# Tuning a minibinder against sulfite reductase

The target is sulfite reductase from Alphaproteobacteria, possibly a single domain of it.

Target sequence: MRNVITANRLEDGIVVYLGHTGDWTSDLAAARVVDSRHDLEALEKIAAAAVAACHVVGVYAMDVDLSSGKPMPKSVREKIRAAHRQTFKDLTEIEIR

Starting binder: MSKLEKQKILVAKAIEERIKDYVFIKGEIKKAIEEGKNEKLYILYYMLEIVLEAIKNFIEVLRKLGDKELVSHYSNILKRMRRFEKNVFKKLNQ

Here is the predicted structure of the unmutated complex.
């Protein structure tokens, strides 16, 4: 089991991931990856505090693949979401692999 | 302006930006259907679903903040957008 915490940032609505220092980053490669329920629960507490502070919405744990050395999404949906669509006008040129 | 009112304005602005994303994606979907570009349509469908889920999450923040008027307004818009999404999904599964 490999998980990261993801959400949408309230300020601008973009997709973010919980980083190593408790900050929210748009770069999945910089996200904190956990491999136990205990560590996941610790991240979920941090995320719940961010929800209560109105920094993020829609928090959930996302499975990741570490075989490349960096956290990668496992599903097509999460691959598209991780592509950081600040402007969807550029999305028409993104390839799904 | 109160903290509560500032939060409501921020959330509504985020929803309006996602509605602009929806309008763009809908146009791209219609073009992809017309041009028979099924692989592009598949990607566009997931972009659509992701945007609508984000809108849903922002509406839930408005609900927690107690703004029934904005919740009703955006929920009605989301309902219509979800109908379009379901129609696109059906086309993908034909």
């Amino acid at each position: 089991m490999r998980n990261v915490i993801t959400a949408n940032r309230l300020e601008d609505g973009i997709v973010v991931y919980l980083g190593h220092t408790g900050d929210w980053t748009s770069d999945l490669a910089a996200a904190r990856v956990v491999d136990s329920r205990h560590d996941l629960e610790a991240l979920e507490k941090i995320a719940a505090a961010a929800v209560a502070a109105c920094h993020v919405v829609g928090v959930y744990a996302m499975d990741v693949d570490l075989s490349s050395g960096k956290p990668m999404p496992k599903s097509v949906r999460e691959k598209i979401r991780a592509a950081h669509r600040q402007t969807f006008k550029d999305l028409t040129e993104i390839e799904i692999r | 302006m109160s903290k509560l009112e500032k939060q409501k304005i921020l959330v509504a602005k985020a929803i309006e930006e996602r509605i602009k994303d929806y309008v763009f994606i809908k146009g791209e979907i219609k073009k992809a259907i017309e041009e028979g570009k099924n692989e592009k349509l598949y990607i566009l469908y997931y972009m659509l679903e992701i945007v609508l889920e984000a809108i849903k999450n922002f509406i839930e923040v408005l609900r927690k903040l107690g703004d029934k008027e904005l919740v009703s307004h955006y929920s009605n818009i989301l309902k219509r957008m979800r109908r379009f999404e379901k129609n696109v999904f059906k086309k993908l599964n034909q």

Every structure and every effect on binding described here comes from computation rather than experiment.

Round 1. What Y46->H + E49->S does, basically, is reduce predicted binding. The binder's Y46 lies against target V76, R77 and I80, while the smaller histidine reaches only I80. The salt bridge from binder E49 to target R77 becomes a hydrogen bond from uncharged serine. Either loss could matter, and the starting design remains the running best.

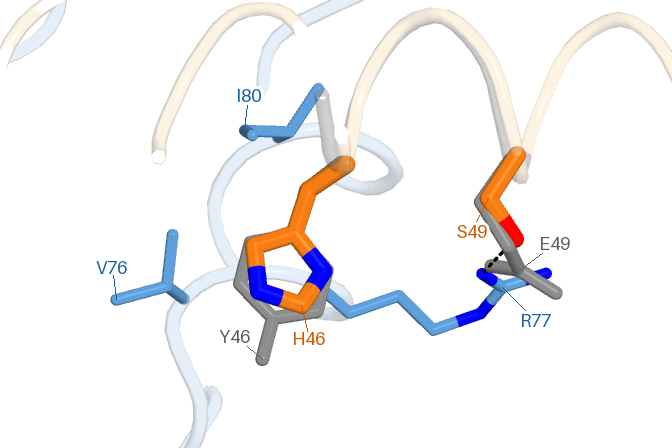
Y46->H + E49->S beside target V76, R77 and I80, with old side chains in gray, new ones in orange and target residues in blue. The close-ups each come from a single predicted structure, whose polar contacts are dashed; a bond that most other predictions lack is treated as absent in the text.

Round 2. Next is M47->Q + E49->M + I50->M, and the predicted call is much weaker binding. In the running best, M47 sits against target F88 and L91, E49 pairs with target R77, and I50 meets target R77, I80 and R81. The variant cannot be placed reliably, so its contacts are unknown, though added polarity at 47 and lost charge at 49 are plausible culprits.

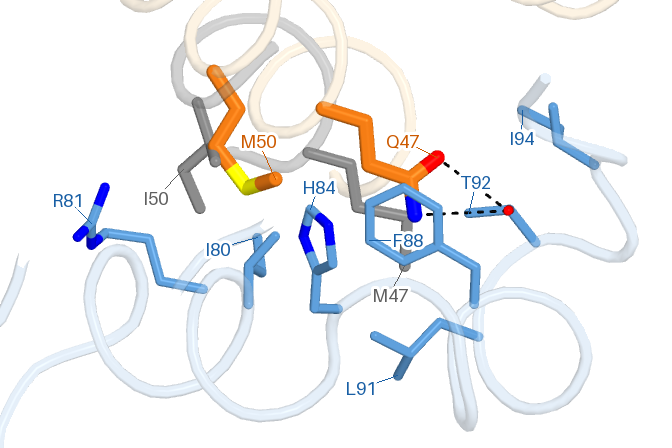
M47->Q and I50->M, with target residues including I80, R81, F88 and L91.

Round 3. For the I25->L + E28->D + M47->A variant, the modelled interface binds worse. Binder position 25 still meets target F88, and position 28 stays marginal. Alanine at 47 keeps target L91 but falls short of F88, which suggests that methionine's long, nonpolar reach is useful.

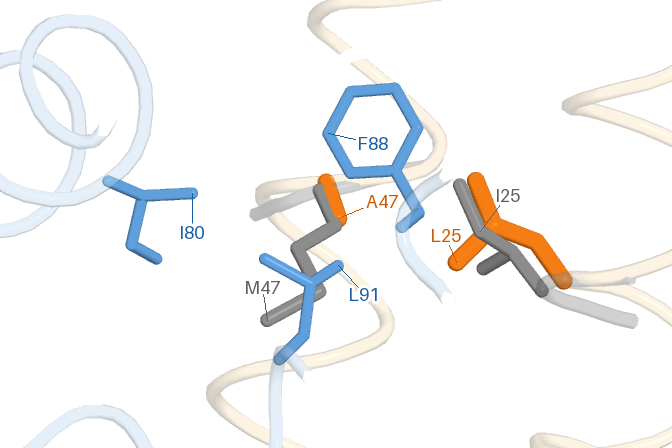
M47->A and I25->L near target I80, F88 and L91.

Round 4. With F24->M + Y46->R + E49->Q, the binder is predicted to hold the target far less firmly. There is no trustworthy structure to inspect. Still, binder positions 46 and 49 both face target R77 in the running best, so adding a positive charge while removing a negative one may turn attraction into repulsion.

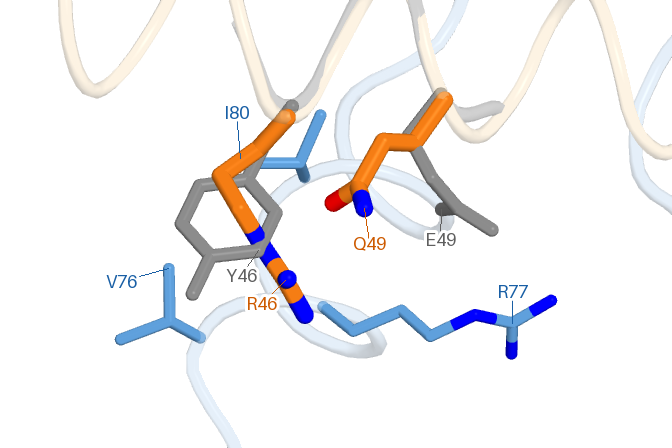
Y46->R and E49->Q alongside target V76, R77 and I80.

Round 5. Looking at L10->I + F24->V, the computed binding verdict is favorable, and this becomes the running best. The binder's new I10 keeps target E11 but loses target L10. Where its F24 rested on target F88 and K89, valine only grazes F88 and L91. Binder V61 picks up target L10, but other contacts disappear, so the contacts do not readily explain the gain.

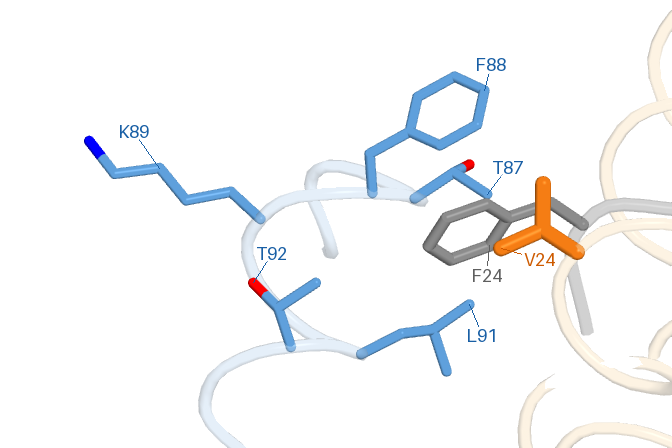
F24->V, with target residues including F88, K89 and L91.

Round 6. What I10->T + K40->E does is lower predicted binding. Threonine trades a contact with target E11 for one with target L10, and binder position 40 loses its faint touch on target L91. A more polar residue at 10 may suit that leucine poorly, but the charge reversal at 40 could also be responsible.

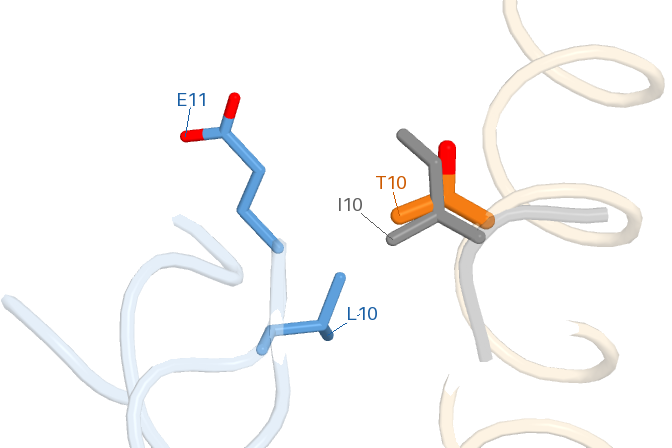
I10->T next to target L10 and E11.

Round 7. On to I43->V + E49->K + V61->T, where the prediction is a large drop in binding. No dependable bound arrangement emerges. Lysine would put a positive charge beside target R77, valine shortens the side chain that meets target I80, and threonine brings a hydroxyl to the target's greasy L10 and V57. All three could contribute.

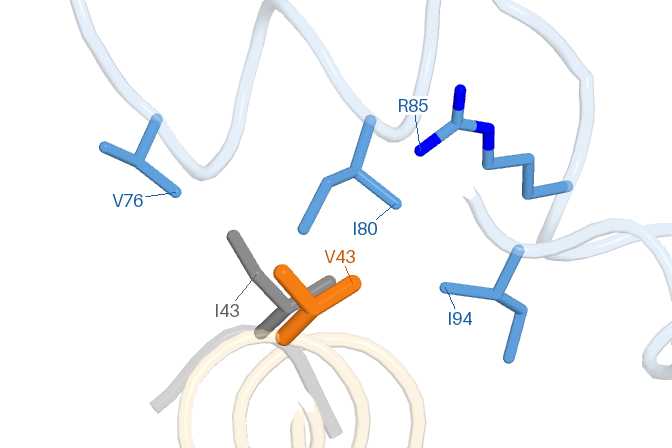
I43->V among target V76, I80, R85 and I94.

Round 8. For the E49->P variant, the interface is expected to bind far worse. Its geometry is too uncertain to read. Proline removes the acid that pairs with target R77 and also tends to break helices, so even this single change cannot separate lost charge from damage to the binder's second helix.

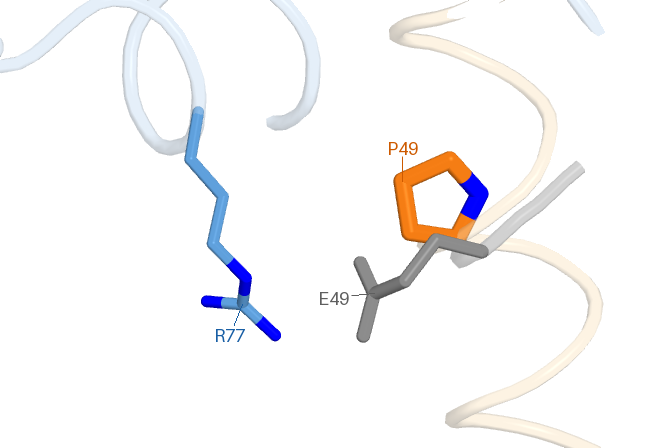
E49->P beside target R77.

Round 9. With D21->P + K40->P + L44->V, the binder's modelled grip is much looser. The original residues only brush target R85 or L91, and their replacements make no lasting contact. Farther away, binder I10 loses target E11 and binder V61 loses target L10. A proline in each helix probably distorts the scaffold.

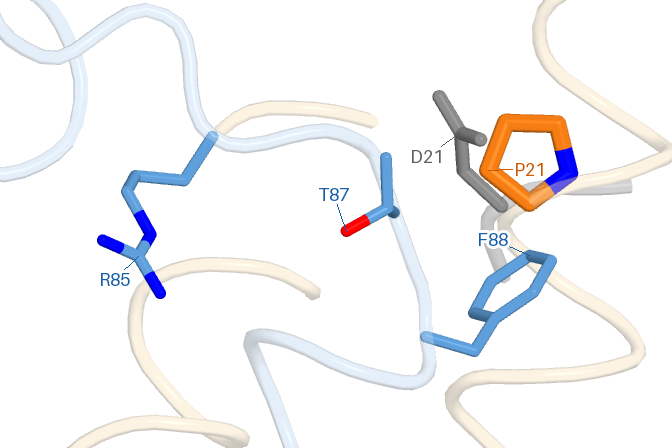
D21->P near target R85, T87 and F88.

Round 10. Looking at V24->E + F58->L + V61->Y, the predicted verdict is roughly neutral, so the running best stands. Binder Y61 hydrogen-bonds to the backbone of target V51 and reaches C54, but gives up valine's contact with target L10. Leucine at 58 loses target G13, while position 24 remains peripheral. Gains and losses may simply cancel.

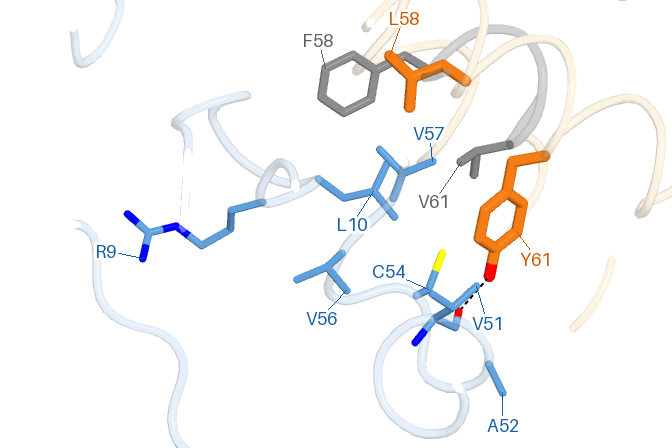
V61->Y and F58->L, with target residues including L10, V51, C54 and V57.

Round 11. What A14->Q does, basically, is boost predicted binding, and it joins the running best. Alanine makes no persistent contact, whereas glutamine hydrogen-bonds to the backbone of target E11 and G13 and rests against D12. Its length and amide group seem well suited to this loop's exposed backbone. Nearby contacts shift too, with binder Q7 regaining target C54 and binder I10 meeting target L10.

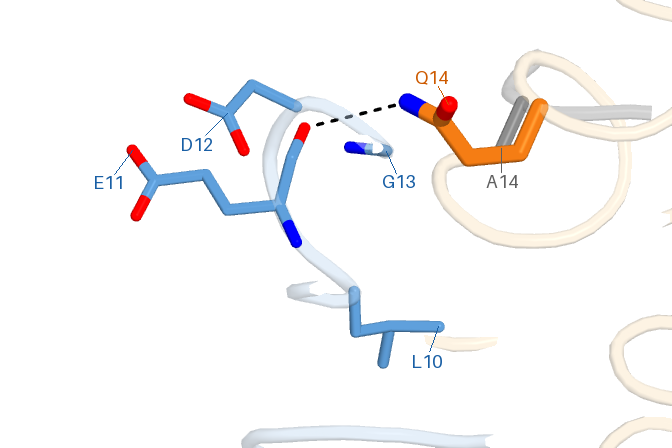
A14->Q alongside target L10, E11, D12 and G13.

Round 12. Next is I25->L + E53->D + F58->Y, and the predicted call is about the same binding, so nothing carries forward. Binder D53 forms a salt bridge with target R77, which glutamate only skims, and position 25 moves from target F88 to L91. Tyrosine at 58 meets target L10 and V57 just as phenylalanine does. An extra salt bridge evidently does not guarantee a better design.

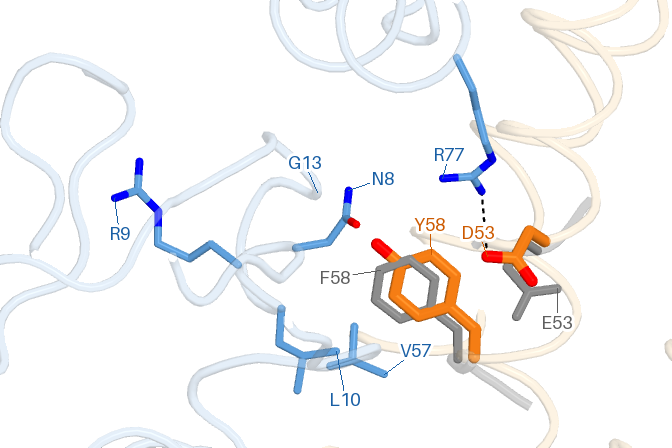
F58->Y and E53->D, with target residues including L10, V57 and R77.

Round 13. For the I25->L + L44->R + E49->A variant, the computed interface binds worse. None of the new side chains stays in touch with the target. Binder position 25 lets go of target F88, and alanine at 49 gives up both the packing and the salt bridge with target R77. That lost pairing is a likely contributor, in line with the earlier E49 replacements.

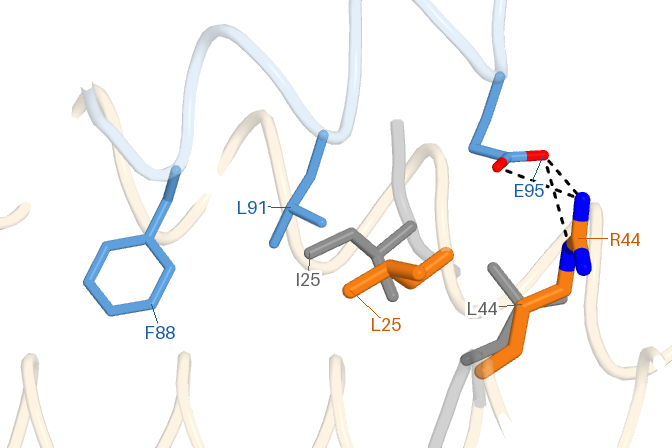
L44->R and I25->L near target F88, L91 and E95.

Round 14. With V51->F + K64->L, the binder is predicted to hold the target less firmly. Phenylalanine meets target F88 as valine already does, so its bulk finds no new partner. Leucine cannot make the hydrogen bonds that binder K64 donates to the backbone of target V51 and A52. Crowding or those missing bonds could explain the decline.

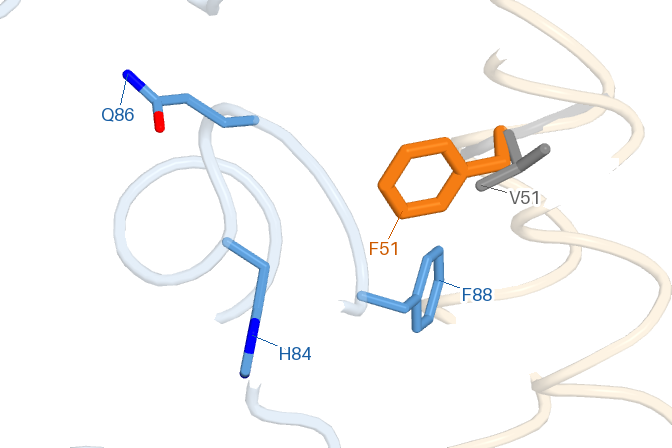
Binder V51->F beside target H84, Q86 and F88.

Round 15. Looking at Y46->F + A54->L + F58->Y, the modelled verdict is favorable, and all three changes enter the running best. Binder F46 keeps target V76, R77 and I80 without a hydroxyl, and L54 reaches target N8, which alanine does not. Y58 now hydrogen-bonds to the backbone of target R9, L10 and G13 while keeping its nonpolar contacts. The same tyrosine lacks those bonds in round 12, so any benefit may depend on its neighbors.

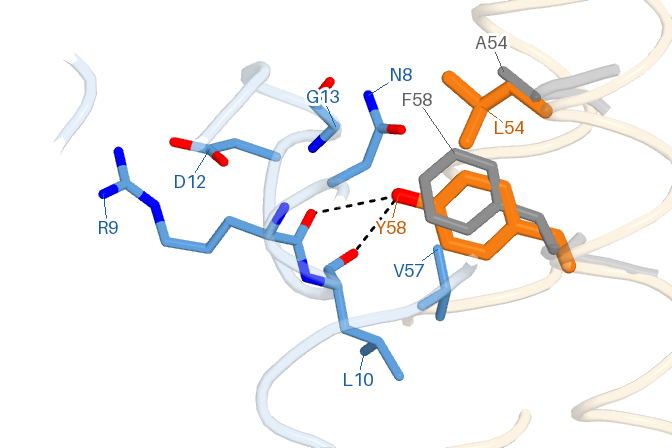
F58->Y and A54->L, with target residues including N8, R9, L10 and G13.

Round 16. What I50->R + K64->R does is reduce predicted binding. The binder's I50 nestles against target R77, I80 and R81, whereas arginine keeps only R81 and brings a like charge close to it. Repulsion and lost packing probably outweigh the hydrogen bond that binder R64 makes to the backbone of target V51.

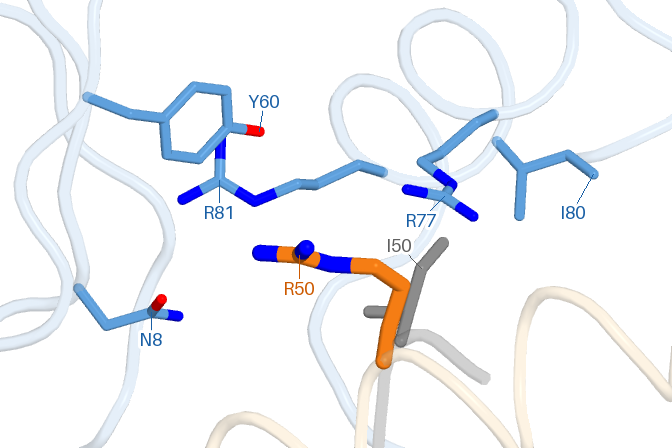
I50->R, with target residues including R77, I80 and R81.

The overall best is the round 15 design, carrying L10->I + A14->Q + F24->V + Y46->F + A54->L + F58->Y. It is predicted to bind far better than the start, with a confidently modelled interface.

Final binder: MSKLEKQKIIVAKQIEERIKDYVVIKGEIKKAIEEGKNEKLYILYFMLEIVLELIKNYIEVLRKLGDKELVSHYSNILKRMRRFEKNVFKKLNQ

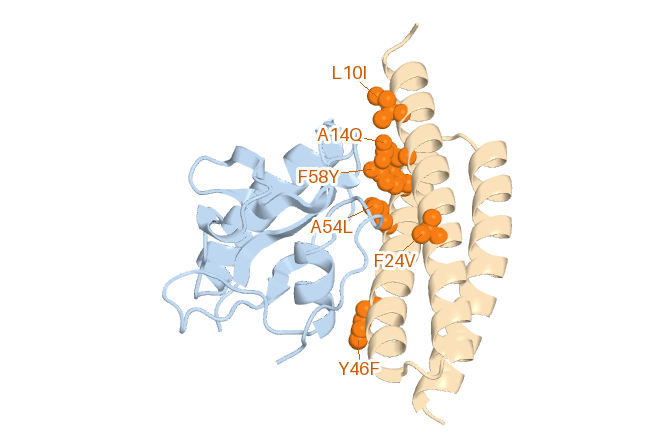
The final complex, with the target in pale blue, the binder in pale orange and side chains that differ from the start as orange spheres.

So what does this target want? The predictions favor a largely nonpolar face on the binder: an aromatic ring at 46 and isoleucine at 50 against the target helix spanning V76 to R81, and a long methionine at 47, supported by I25 and V51, around target F88. They also favor glutamate at binder position 49, opposite target R77. Every variant replacing it fares worse, though only proline is tried alone.

Along the target's N8 to G13 stretch, the predictions favor side chains that can hydrogen-bond to backbone. Glutamine at binder position 14 is the one gain isolated by a single change, while tyrosine at 58 and leucine at 54 have support only as part of a group. The same predictions argue against prolines in the binder's helices, positive charges facing target R77 or R81, and smaller or more polar residues at binder positions 46, 47 and 50.